Student: A single tryptophan on the target catches my eye. It sits in a loop in the middle of the binding site, and several binder side chains crowd around it. I'd like to learn what this site rewards. The target is a 3-keto-disaccharide hydrolase domain-containing protein from bacteria, and the binder is a nanobody.
Target sequence: MLRCLNDVINVRYALSGVVLCFAAFANAQETKPSESAESAPAVRPFIDDSAPGWRSLVEADFTKVNSADDTWTWVDGVLHCTGKPVSVMRTKEPMKNFELVVEWMHEKPAGNSGVFVWTTPESIEKLTEAGKPGLPAGVEVQILDHGFTEMMKARGQKTDWFGTNGDVFAVRVKMTPFPPLSPNGSRSFPRKHLANGHGQWNQYYIRAINGEVRLWVNGEEVSGGTAIEPSEGYLCLESEGSPIQFRKLRIRQLP
Starting nanobody sequence: QVQLVETGGGLVQAGGSLRLSCATSGFINIAIYVGWYRQAPGKERELVASINKFGIINYADSVKGRFTISRDNAKNTISLEMNSLKPDDTAVYYCNIDNWDGDDDENWGQGTQVTVSS

Co-folded model of the target and the binder:
């Protein structure tokens, strides 16, 4: 059929470096595999988060730091964040070694949020004392929609200092980031850009073990860092300007 | 609801200097970018200089080496030192604060006029 011929033709001269070749299967819209290959129900997570030791993180596990009453809302297992004010929701207990699975979805283009690992209690105390918008010290696993890059380019801003969803970097703590690095060497950029755009769910799998943080995005490892000090502290979710949803927060703490 | 007040503009001869200042009710320490923009008659507003959240500075090619942006988080102010001014620098200058909200910030101050005579 015409689609088959088009796919064959595109494949046959794709090696010529013609950009259209791989744009032709930006999948989606036209190339519906036969009805049998529709977007099937979600494929099981790459990590078996039902094994012994895994548990859900629920509302009772968290407390707000400088948030408004409506910044964080739990509805049917989904955590909604307005993004305002700039603040965090932290676990009540600090953690050392753990694995975390979390799904997240930006509600708007160019959205921003993040997961802080090993957030220092001292920085939380300082934020609480100050009582105003701010973020704590820890390792940030960034959640930043790739549409932000185009928005900032349109404003004339440089965009080479961030890699969007999947950056891992230290905020006022020690870490040696995994390559590829941002130009100033401070961030671990994701090796591949695997996150879906706004309005779509993504999965992070984070391993925080013995001073090393590793990040998988939608089933593939892309970034991280080592030599992290301190390697203990709160786990936080970030409110930073844009609405985002979180779901299926599951954790396994390790010795 | 963020208020932005630019000051320091004026008339200056080519080769001269001016220092612009911006006072804001917004918290510049958490802004993704803080910056100066300018708009000449009949042209679109353009970025002149910015500082990001982590202290990385960006200048438009047309002003590199002549302009210096700085910020004072304690005073919540942003400054632009402009040296070796050229007639092409004539514009209304605006400061702005960009936040991580996914929308363009429609909140601009009145700006301050800079006029460079030949």
């Amino acid at each position: 059929m015409l689609r088959c011929l088009n796919d064959v033709i595109n494949v046959r001269y794709a090696l010529s470096g013609v950009v259209l070749c791989f744009a032709a299967f930006a999948n989606a819209q036209e190339t519906k595999p036969s009805e049998s290959a529709e977007s099937a129900p979600a494929v099981r997570p790459f990590i078996d988060d039902s094994a012994p030791g895994w548990r859900s993180l629920v509302e009772a596990d968290f407390t707000k730091v400088n948030s408004a009453d409506d910044t964080w809302t739990w509805v049917d297992g989904v955590l909604h964040c307005t993004g305002k004010p700039v603040s965090v929701m932290r676990t009540k207990e600090p953690m050392k070694n753990f694995e975390l699975v979390v799904e997240w979805m930006h509600e708007k283009p160019a959205g921003n949020s993040g997961v802080f690992v090993w957030t220092t209690p001292e920085s939380i105390e300082k934020l609480t004392e100050a009582g105003k918008p701010g973020l704590p010290a820890g390792v940030e696993v960034q959640i930043l929609d790739h549409g932000f890059t185009e928005m900032m380019k349109a404003r004339g801003q440089k965009t080479d200092w961030f890699g969007t969803n999947g950056d891992v970097f230290a905020v006022r703590v020690k870490m040696t980031p995994f390559p590829p690095l941002s130009p100033n060497g401070s961030r671990s950029f994701p090796r591949k850009h695997l996150a879906n755009g706004h309005g779509q769910w993504n999965q992070y799998y984070i391993r925080a073990i013995n001073g090393e943080v590793r990040l998988w995005v939608n089933g593939e490892e892309v970034s991280g860092g080592t030599a992290i000090e301190p390697s203990e502290g709160y786990l936080c979710l970030e409110s930073e300007g844009s609405p985002i949803q979180f779901r299926k927060l599951r954790i396994r703490q390790l010795p | 609801q963020v208020q932005l007040v630019e000051t320091g503009g004026g008339l200056v001869q080519a080769g001269g200097s001016l220092r612009l200042s911006c006072a804001t009710s917004g918290f510049i320490n958490i802004a993704i970018y803080v910056g100066w923009y300018r708009q000449a008659p009949g042209k679109e507003r353009e970025l002149v200089a910015s500082i990001n959240k982590f202290g990385i500075i960006n200048y438009a090619d047309s002003v590199k080496g002549r302009f210096t942006i700085s910020r004072d988080n304690a005073k919540n102010t942003i400054s632009l030192e402009m040296n070796s001014l050229k007639p092409d620098d004539t514009a209304v200058y605006y400061c702005n604060i960009d936040n991580w909200d996914g929308d363009d910030d429609e909140n601009w101050g009145q700006g301050t006029q800079v006029t460079v005579s030949s």

Tutor: That is the target's Trp161. In the starting pose, the binder's Tyr33, Asn52, Phe54 and Ile56 all pack on it. Nearby, the target offers charge (Arg155, Lys158), a polar side chain (Gln157) and greasy surface (Phe148, Met151, Met152). Both chains are numbered sequentially. Keep in mind that every structure and every verdict here is a structure prediction model's reasonable guess, not a measurement.

Student: Round one: serine in place of Trp100, in CDR3. The tryptophan packs on the target's Asn112 and Phe148, and its backbone bonds to that of Ser242. I only have budget for variants predicted to improve binding. Does this one qualify?

Tutor: It doesn't; predicted binding drops sharply, and the starting design stays the best design so far. The model finds no placement it trusts for the variant. Probably serine is too small and polar to replace an aromatic ring against Phe148.

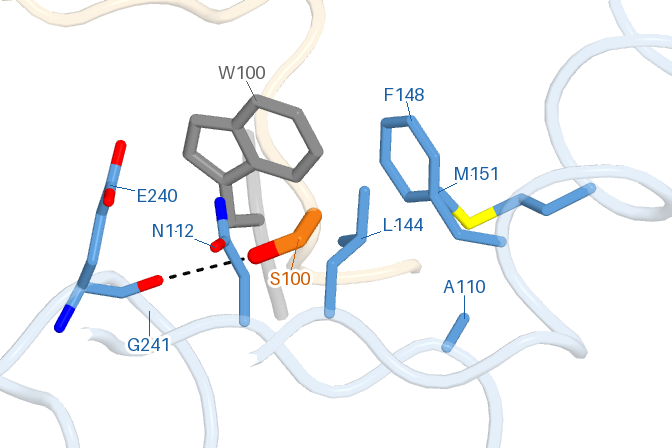
Serine in place of Trp100, with the old side chain in gray, the new one in orange and target residues including Asn112, Phe148 and Glu240 in blue. Each close-up shows one of several predicted models, with close polar atoms joined by dashes; the discussion ignores those that don't recur across predictions.

Student: Next, two mutations together: histidine in place of Ser50 in CDR2, and tryptophan in place of Gly102 in CDR3. Ser50 hydrogen-bonds to the target's Gln157, while Gly102 has no steady contact. Would you predict a stronger or weaker binder?

Tutor: Weaker, by a large predicted margin, so neither mutation is kept. The pose can't be relied on. Both new side chains are much bulkier, so crowding is a fair guess, but this pair can't say which one does the harm.

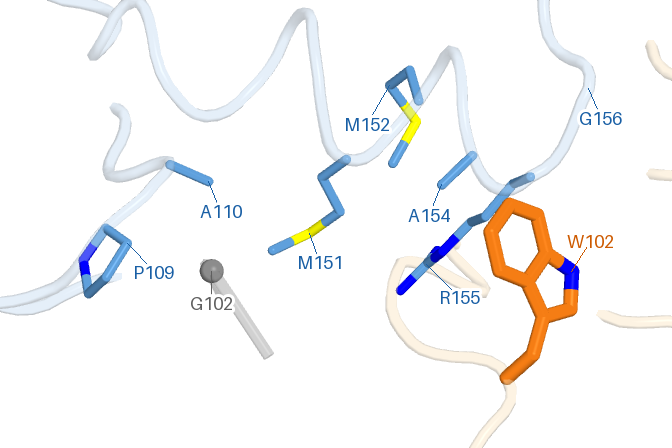
Tryptophan in place of Gly102, laid onto the earlier design's pose, near the target's Met151, Met152 and Arg155.

Student: Now leucine in place of Phe27 and phenylalanine in place of Tyr33, both in CDR1. Phe27 packs on the target's Pro133. Tyr33 packs on Met152, Gln157 and Trp161, and hydrogen-bonds to Trp161 and the backbone of Lys158. Briefly: this pair and predicted binding?

Tutor: Impairs it, severely, according to the model. The best design so far is unchanged, and no dependable pose comes back. Phenylalanine lacks tyrosine's hydroxyl and so can't make those hydrogen bonds, which may matter, but Phe27 changes too.

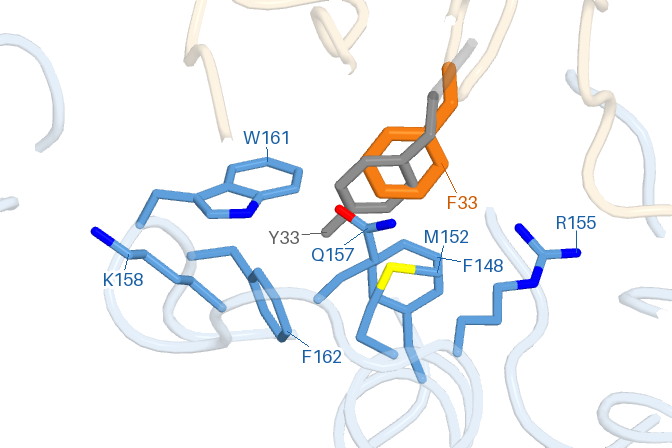
Phenylalanine in place of Tyr33, near the target's Met152, Gln157, Lys158 and Trp161.

Student: Staying with Tyr33 and its contacts, try threonine there, plus leucine in place of Asp103 in CDR3, which only grazes the target's Lys108. Could this pair weaken the predicted interaction?

Tutor: Yes, it likely weakens it, and by a lot. The model loses track of how the variant docks, and the pair is dropped. Threonine has a hydroxyl but no ring to lay against Trp161 and Met152, a plausible cause, though the Asp103 mutation could contribute.

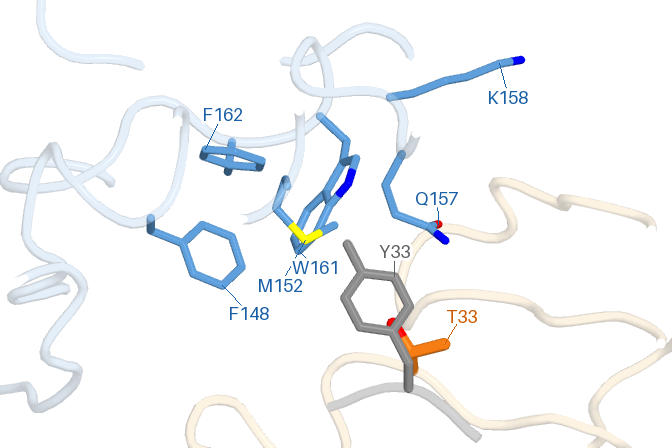
Threonine in place of Tyr33, near the target's Met152, Gln157, Lys158 and Trp161.

Student: A single mutation: tyrosine in place of Ile30 in CDR1. The isoleucine packs on the target's Val86 and Pro133. Does it qualify for my budget of predicted improvements?

Tutor: It doesn't; predicted binding falls steeply, and Ile30 stays. Again there is no trustworthy pose to read. Tyrosine is larger and more polar than isoleucine, so it may fit poorly in this small greasy contact.

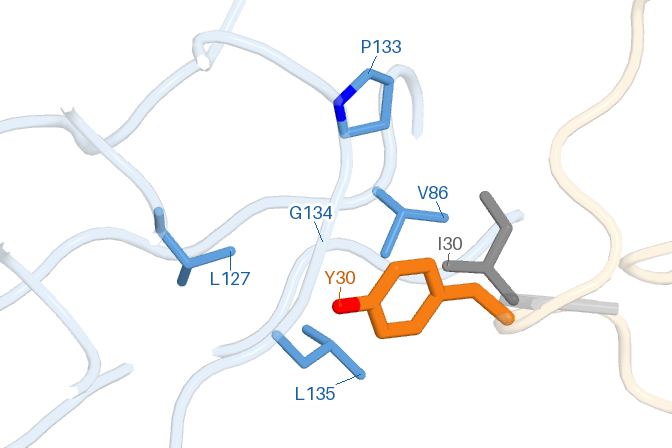
Tyrosine in place of Ile30, near the target's Val86, Pro133 and Leu135.

Student: Two more: tyrosine in place of Asn58 in CDR2, which packs on the target's Lys158, and glutamate in place of Asp98 in CDR3, which forms a salt bridge with Arg155. Is the result predicted to be stronger or weaker?

Tutor: Weaker, and far so in the prediction; both original residues stay. The variant has no settled pose. Glutamate keeps the negative charge but is longer, and tyrosine is much larger than asparagine. Either could disturb the fit, and the pair can't be split.

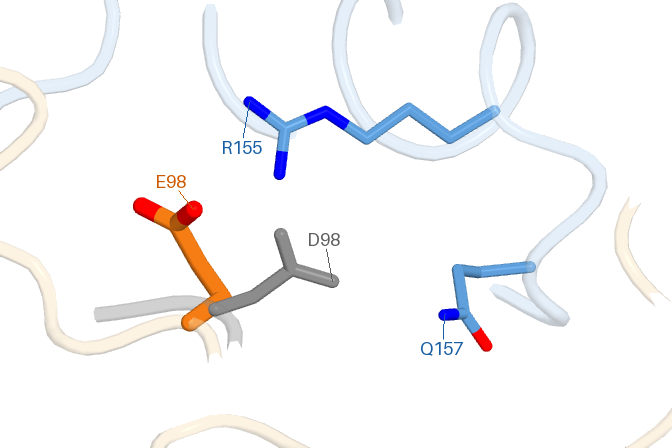
Glutamate in place of Asp98, laid onto the earlier design's pose, near the target's Arg155 and Gln157.

Student: Briefly: glutamate in place of Asp104, a CDR3 residue with no steady contact, and predicted binding?

Tutor: No real effect expected, so it isn't carried forward. Glu104 makes no steady contact either. With the charge preserved and nothing touched before or after, a flat result makes sense.

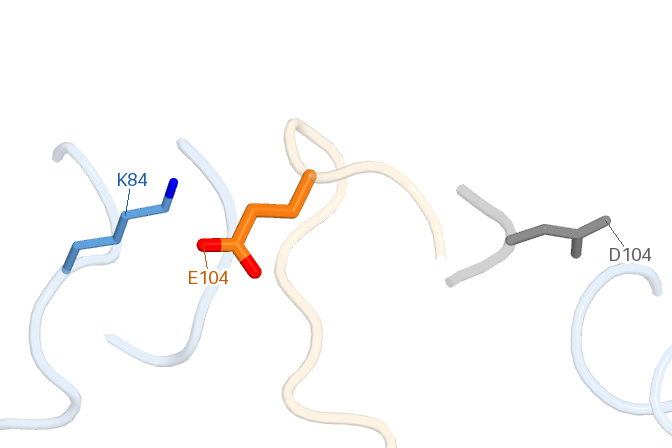
Glutamate in place of Asp104, with the old binder laid onto the new pose, near the target's Lys84.

Student: Back to serine in place of Trp100, now joined by isoleucine in place of Gly102. The tryptophan's contacts are still Asn112, Phe148 and the backbone of Ser242; Gly102 still touches nothing steadily. Could this weaken the predicted interaction?

Tutor: Unlikely; it should stay similar, and the best design so far stands. Ser100 merely brushes the target's Glu240, Gly241 and Ser242, but Ile102 packs on Lys108. Since serine alone fares far worse in the prediction, the isoleucine seems to compensate, perhaps by restoring some nonpolar bulk.

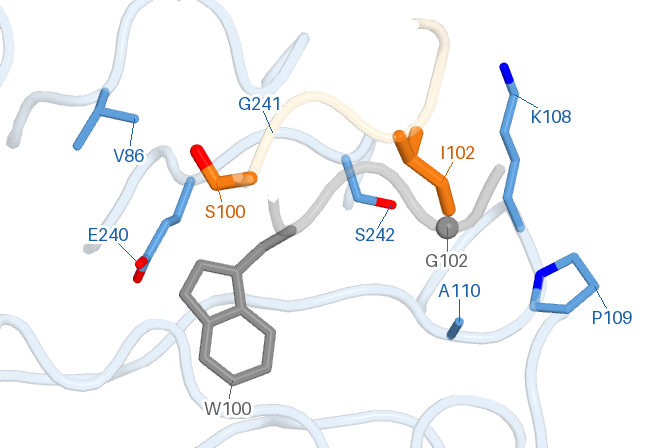
Serine in place of Trp100 and isoleucine in place of Gly102, near the target's Lys108, Glu240 and Gly241.

Student: Then let me isolate phenylalanine in place of Tyr33, leaving Phe27 alone. At stake are the hydrogen bonds to Trp161 and the Lys158 backbone. Does it qualify as a predicted improvement?

Tutor: It doesn't; predicted binding goes down heavily, and Tyr33 stays. No reliable pose emerges. The ring is still there and only the hydroxyl is gone, so in this design the hydroxyl itself appears to matter.

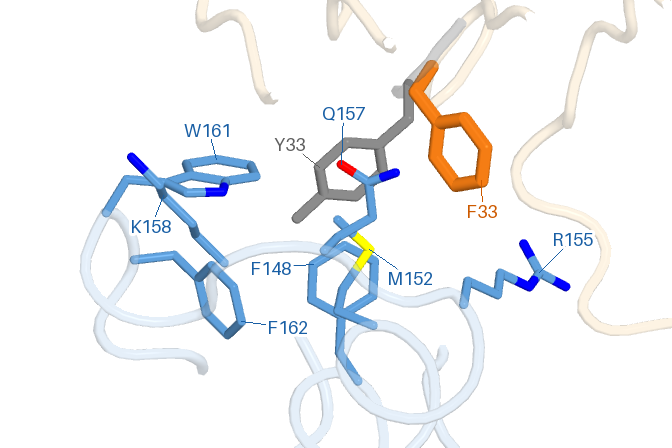
Phenylalanine in place of Tyr33 on its own, near the target's Met152, Gln157, Lys158 and Trp161.

Student: Another pair: glutamate in place of Asn58, which packs on the target's Lys158, and tyrosine in place of Asp101 in CDR3, which packs on Gly241. Would you call the predicted result stronger or weaker?

Tutor: Weaker, by a wide predicted margin, so the pair is rejected. A negative charge near Lys158 sounds attractive, yet the model can't place the variant with confidence. Tyrosine is much bulkier than aspartate and may crowd the site, but the two effects can't be separated.

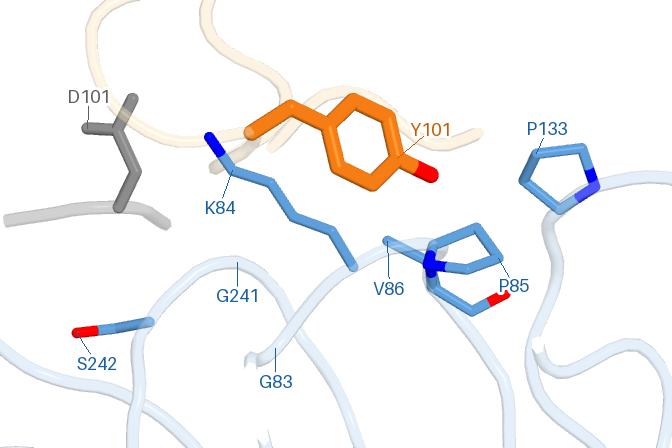
Tyrosine in place of Asp101, laid onto the earlier design's pose, near the target's Lys84, Pro133 and Gly241.

Student: Briefly: leucine in place of Asp98, giving up the salt bridge with the target's Arg155, and predicted binding?

Tutor: Improves it, plainly, in the model's estimate. This becomes the best design so far, and Leu98 carries forward. Leu98 still packs on Arg155, and in a shifted pose Ile32 gains Met152, while Tyr33 loses its contacts with Trp161 and its bond to the Lys158 backbone. The contacts don't clearly explain the gain; perhaps a nonpolar side chain simply suits this partly greasy surface better than a charged one.

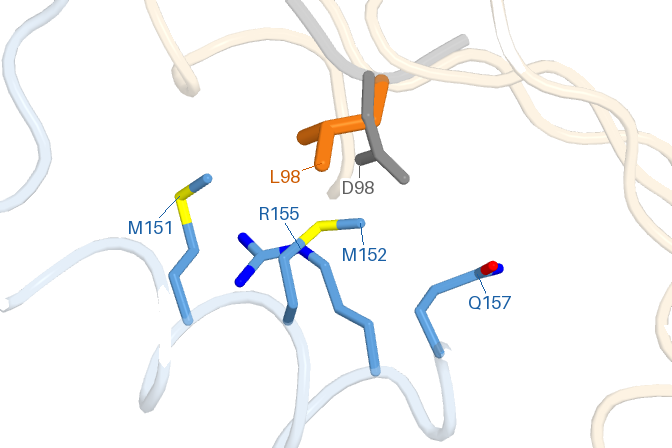
Leucine in place of Asp98, near the target's Met151, Met152, Arg155 and Gln157.

Student: On that design, try valine in place of Ile30 and tyrosine in place of Trp100. Ile30 packs on Val86 and Pro133; Trp100 now packs on Asn112, Phe148 and Glu240, and hydrogen-bonds to Glu240. Could this weaken the predicted interaction?

Tutor: Unlikely; it should stay about the same, so neither mutation is adopted. Both new residues keep the old packing, though the bond to Glu240 goes. Elsewhere, Asn29 gains a hydrogen bond to the backbone of Pro133, and Tyr33 one to Trp161. Each swap keeps the original character, nonpolar or aromatic, which fits a flat result.

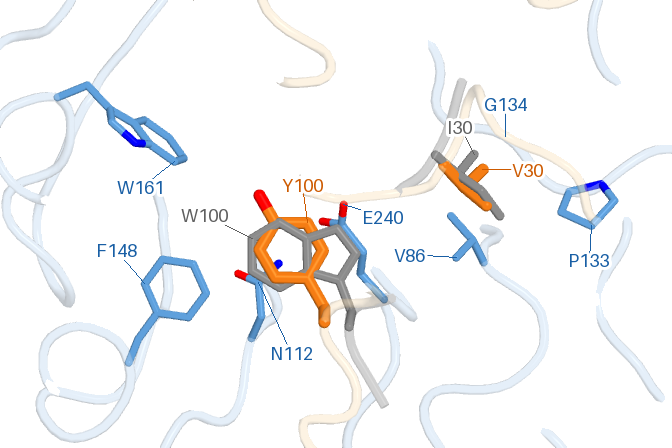
Tyrosine in place of Trp100 and valine in place of Ile30, near the target's Val86, Pro133, Phe148 and Glu240.

Student: Serine in place of Asp103 and threonine in place of Asp104, next to each other in CDR3. Neither aspartate has a steady contact now. Does the pair qualify as a predicted improvement?

Tutor: It qualifies; predicted binding goes up, and both mutations join Leu98 in the best design so far. Ser103 just grazes Arg155 and Thr104 touches nothing steadily. The gains lie elsewhere: Asn29 bonds to the Pro133 backbone, Ile32 packs on Trp161, and Tyr33 bonds to Trp161. Asp101 loses Lys84 and Gly241, and Ile32 loses Met152. Why removing two charges helps isn't clear from these contacts.

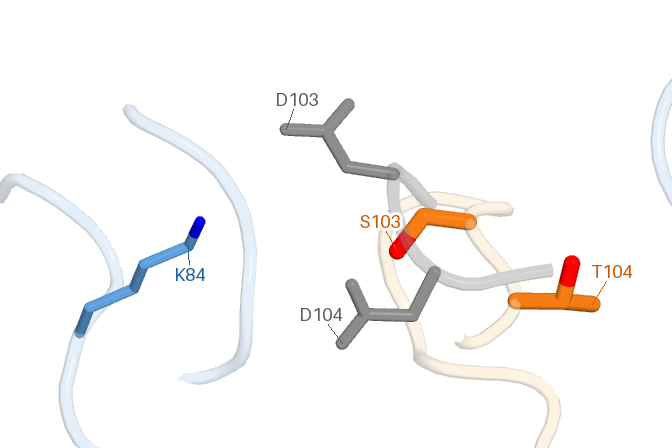
Serine in place of Asp103 and threonine in place of Asp104, near the target's Lys84.

Student: Now phenylalanine in place of Leu98, which packs on the target's Arg155, and arginine in place of Gly102, whose backbone hydrogen-bonds to Arg155. Is that predicted to be stronger or weaker?

Tutor: Neither; it's expected to be comparable, and Leu98 and Gly102 stay. Phe98 reaches Met151 as well as Arg155, but Arg102 sits near Arg155 with the same charge. A gain in packing may be offset by that repulsion. Ile32 and Tyr33 also give up their contacts with Trp161.

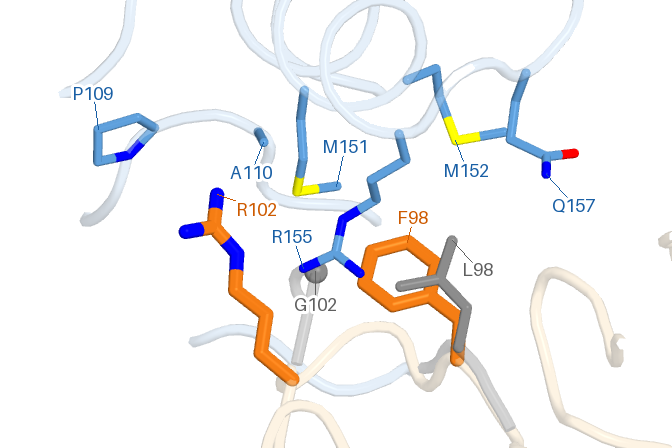
Phenylalanine in place of Leu98 and arginine in place of Gly102, near the target's Met151, Met152 and Arg155.

Student: Briefly: tyrosine in place of Phe54, which packs on the target's Trp161 and Phe169, with arginine in place of Ser103, which grazes Arg155, and predicted binding?

Tutor: Impairs it, plainly but not drastically, the model suggests. Both are dropped. Tyr54 keeps its packing and adds Arg187, while Arg103 finds no steady contact. Ile32 and Tyr33 lose contacts with Trp161, and the Ile57 backbone loses its bond to Lys158. Arginine's charge may be unwelcome near Arg155, but the pair leaves that unproven.

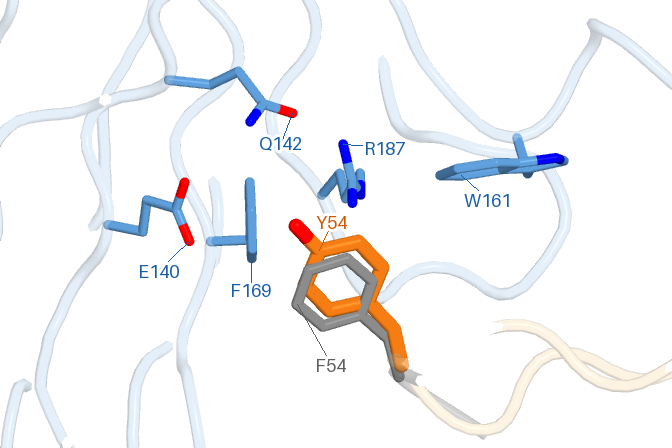
Tyrosine in place of Phe54, with the old binder laid onto the new pose, near the target's Trp161, Phe169 and Arg187.

Student: Leucine in place of Ser50, then, whose hydrogen bond to the target's Gln157 is still present. Could that weaken the predicted interaction?

Tutor: Yes, it likely weakens it greatly, so Ser50 remains. The model offers no pose worth interpreting. Leucine is bigger and can't hydrogen-bond through its side chain, so it probably suits a spot facing Gln157 badly.

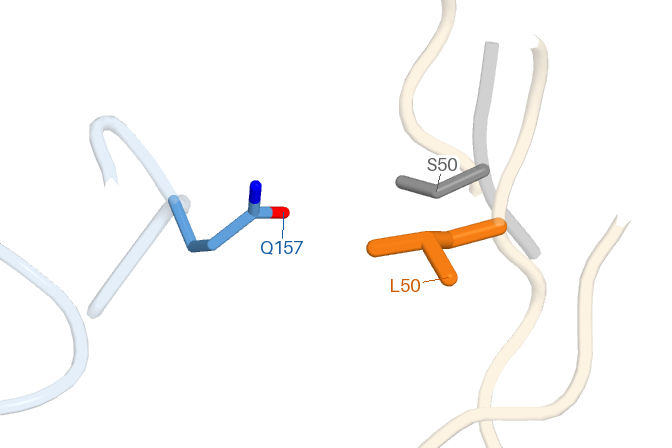
Leucine in place of Ser50, near the target's Gln157.

Student: Finally, tryptophan in place of Ile32 in CDR1 and tyrosine in place of Asn52 in CDR2. Ile32 packs on the target's Phe148 and Trp161; Asn52 barely reaches Trp161. Does this pair qualify as a predicted improvement?

Tutor: It qualifies; predicted binding goes up, and both are kept. Trp32 packs on Asn112, Leu144, Phe148 and Trp161. Tyr52 packs on Met152, Gln157, Lys158 and Trp161, and hydrogen-bonds to Gln157 and the backbone of Lys158. The pose shifts: Tyr33 now bonds to Arg155 instead of Trp161, and Phe54 leaves Trp161. Larger aromatic surfaces likely help here, though the pair doesn't show how much each adds.

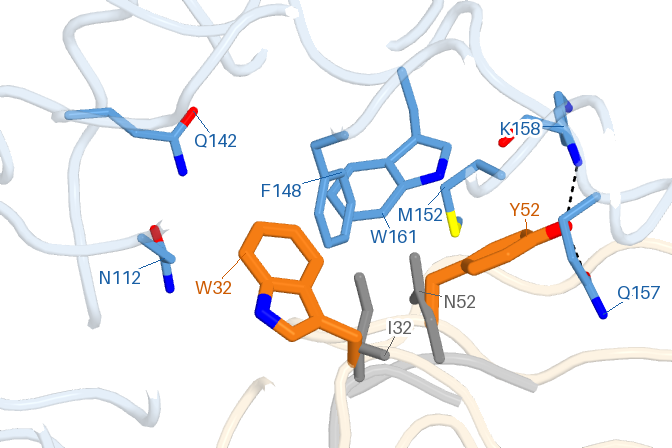
Tryptophan in place of Ile32 and tyrosine in place of Asn52, near the target's Phe148, Gln157, Lys158 and Trp161.

Student: So which design ends up on top?

Tutor: This last one, predicted to bind far better than the start. It carries Trp32, Tyr52, Leu98, Ser103 and Thr104.
Final nanobody sequence: QVQLVETGGGLVQAGGSLRLSCATSGFINIAWYVGWYRQAPGKERELVASIYKFGIINYADSVKGRFTISRDNAKNTISLEMNSLKPDDTAVYYCNILNWDGSTDENWGQGTQVTVSS

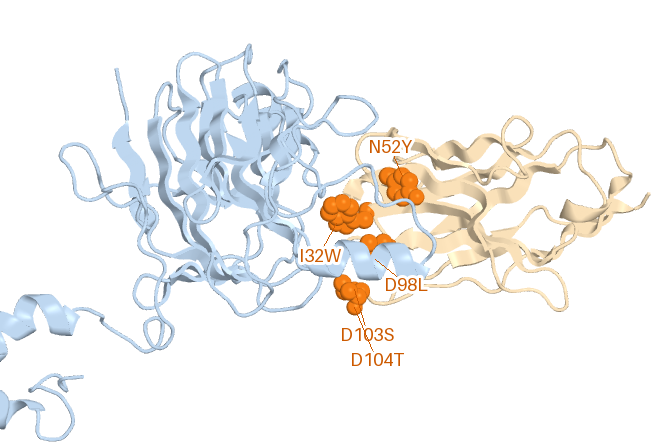
The whole final complex, with the target in pale blue, the binder in pale orange, and the side chains that differ from the start as orange spheres.

Student: What does this target want from a binder, then?

Tutor: Around the target's Trp161 and Phe148, the predictions favor broad aromatics at binder positions 32 and 52, with the caveat that they arrive together. Position 33 wants tyrosine: removing just its hydroxyl is predicted to be very costly in the starting design, even though its bonding partners change later.

Position 50 should stay a small, polar serine facing Gln157. Leucine alone fails there in the predictions, and histidine fails in a pair. Position 30 wants a compact nonpolar side chain against Val86 and Pro133; valine looks tolerable, tyrosine doesn't.

In CDR3, position 98 favors a nonpolar side chain, even at the price of a salt bridge. Leucine is the clear case, and phenylalanine holds level in a pair. Position 100 favors an aromatic while Gly102 is present, yet serine is tolerated with Ile102, and Trp100 has no steady contact in the final pose. Uncharged Ser103 and Thr104 help as a pair, but the reason stays open.

What to avoid? Bulk at position 50 and losing the hydroxyl at 33, above all. Be wary of added positive charge near Arg155, and of replacing Asn58, though both warnings rest on paired mutations. And don't judge a mutation by its own contacts alone: here, a lost salt bridge accompanies a predicted gain.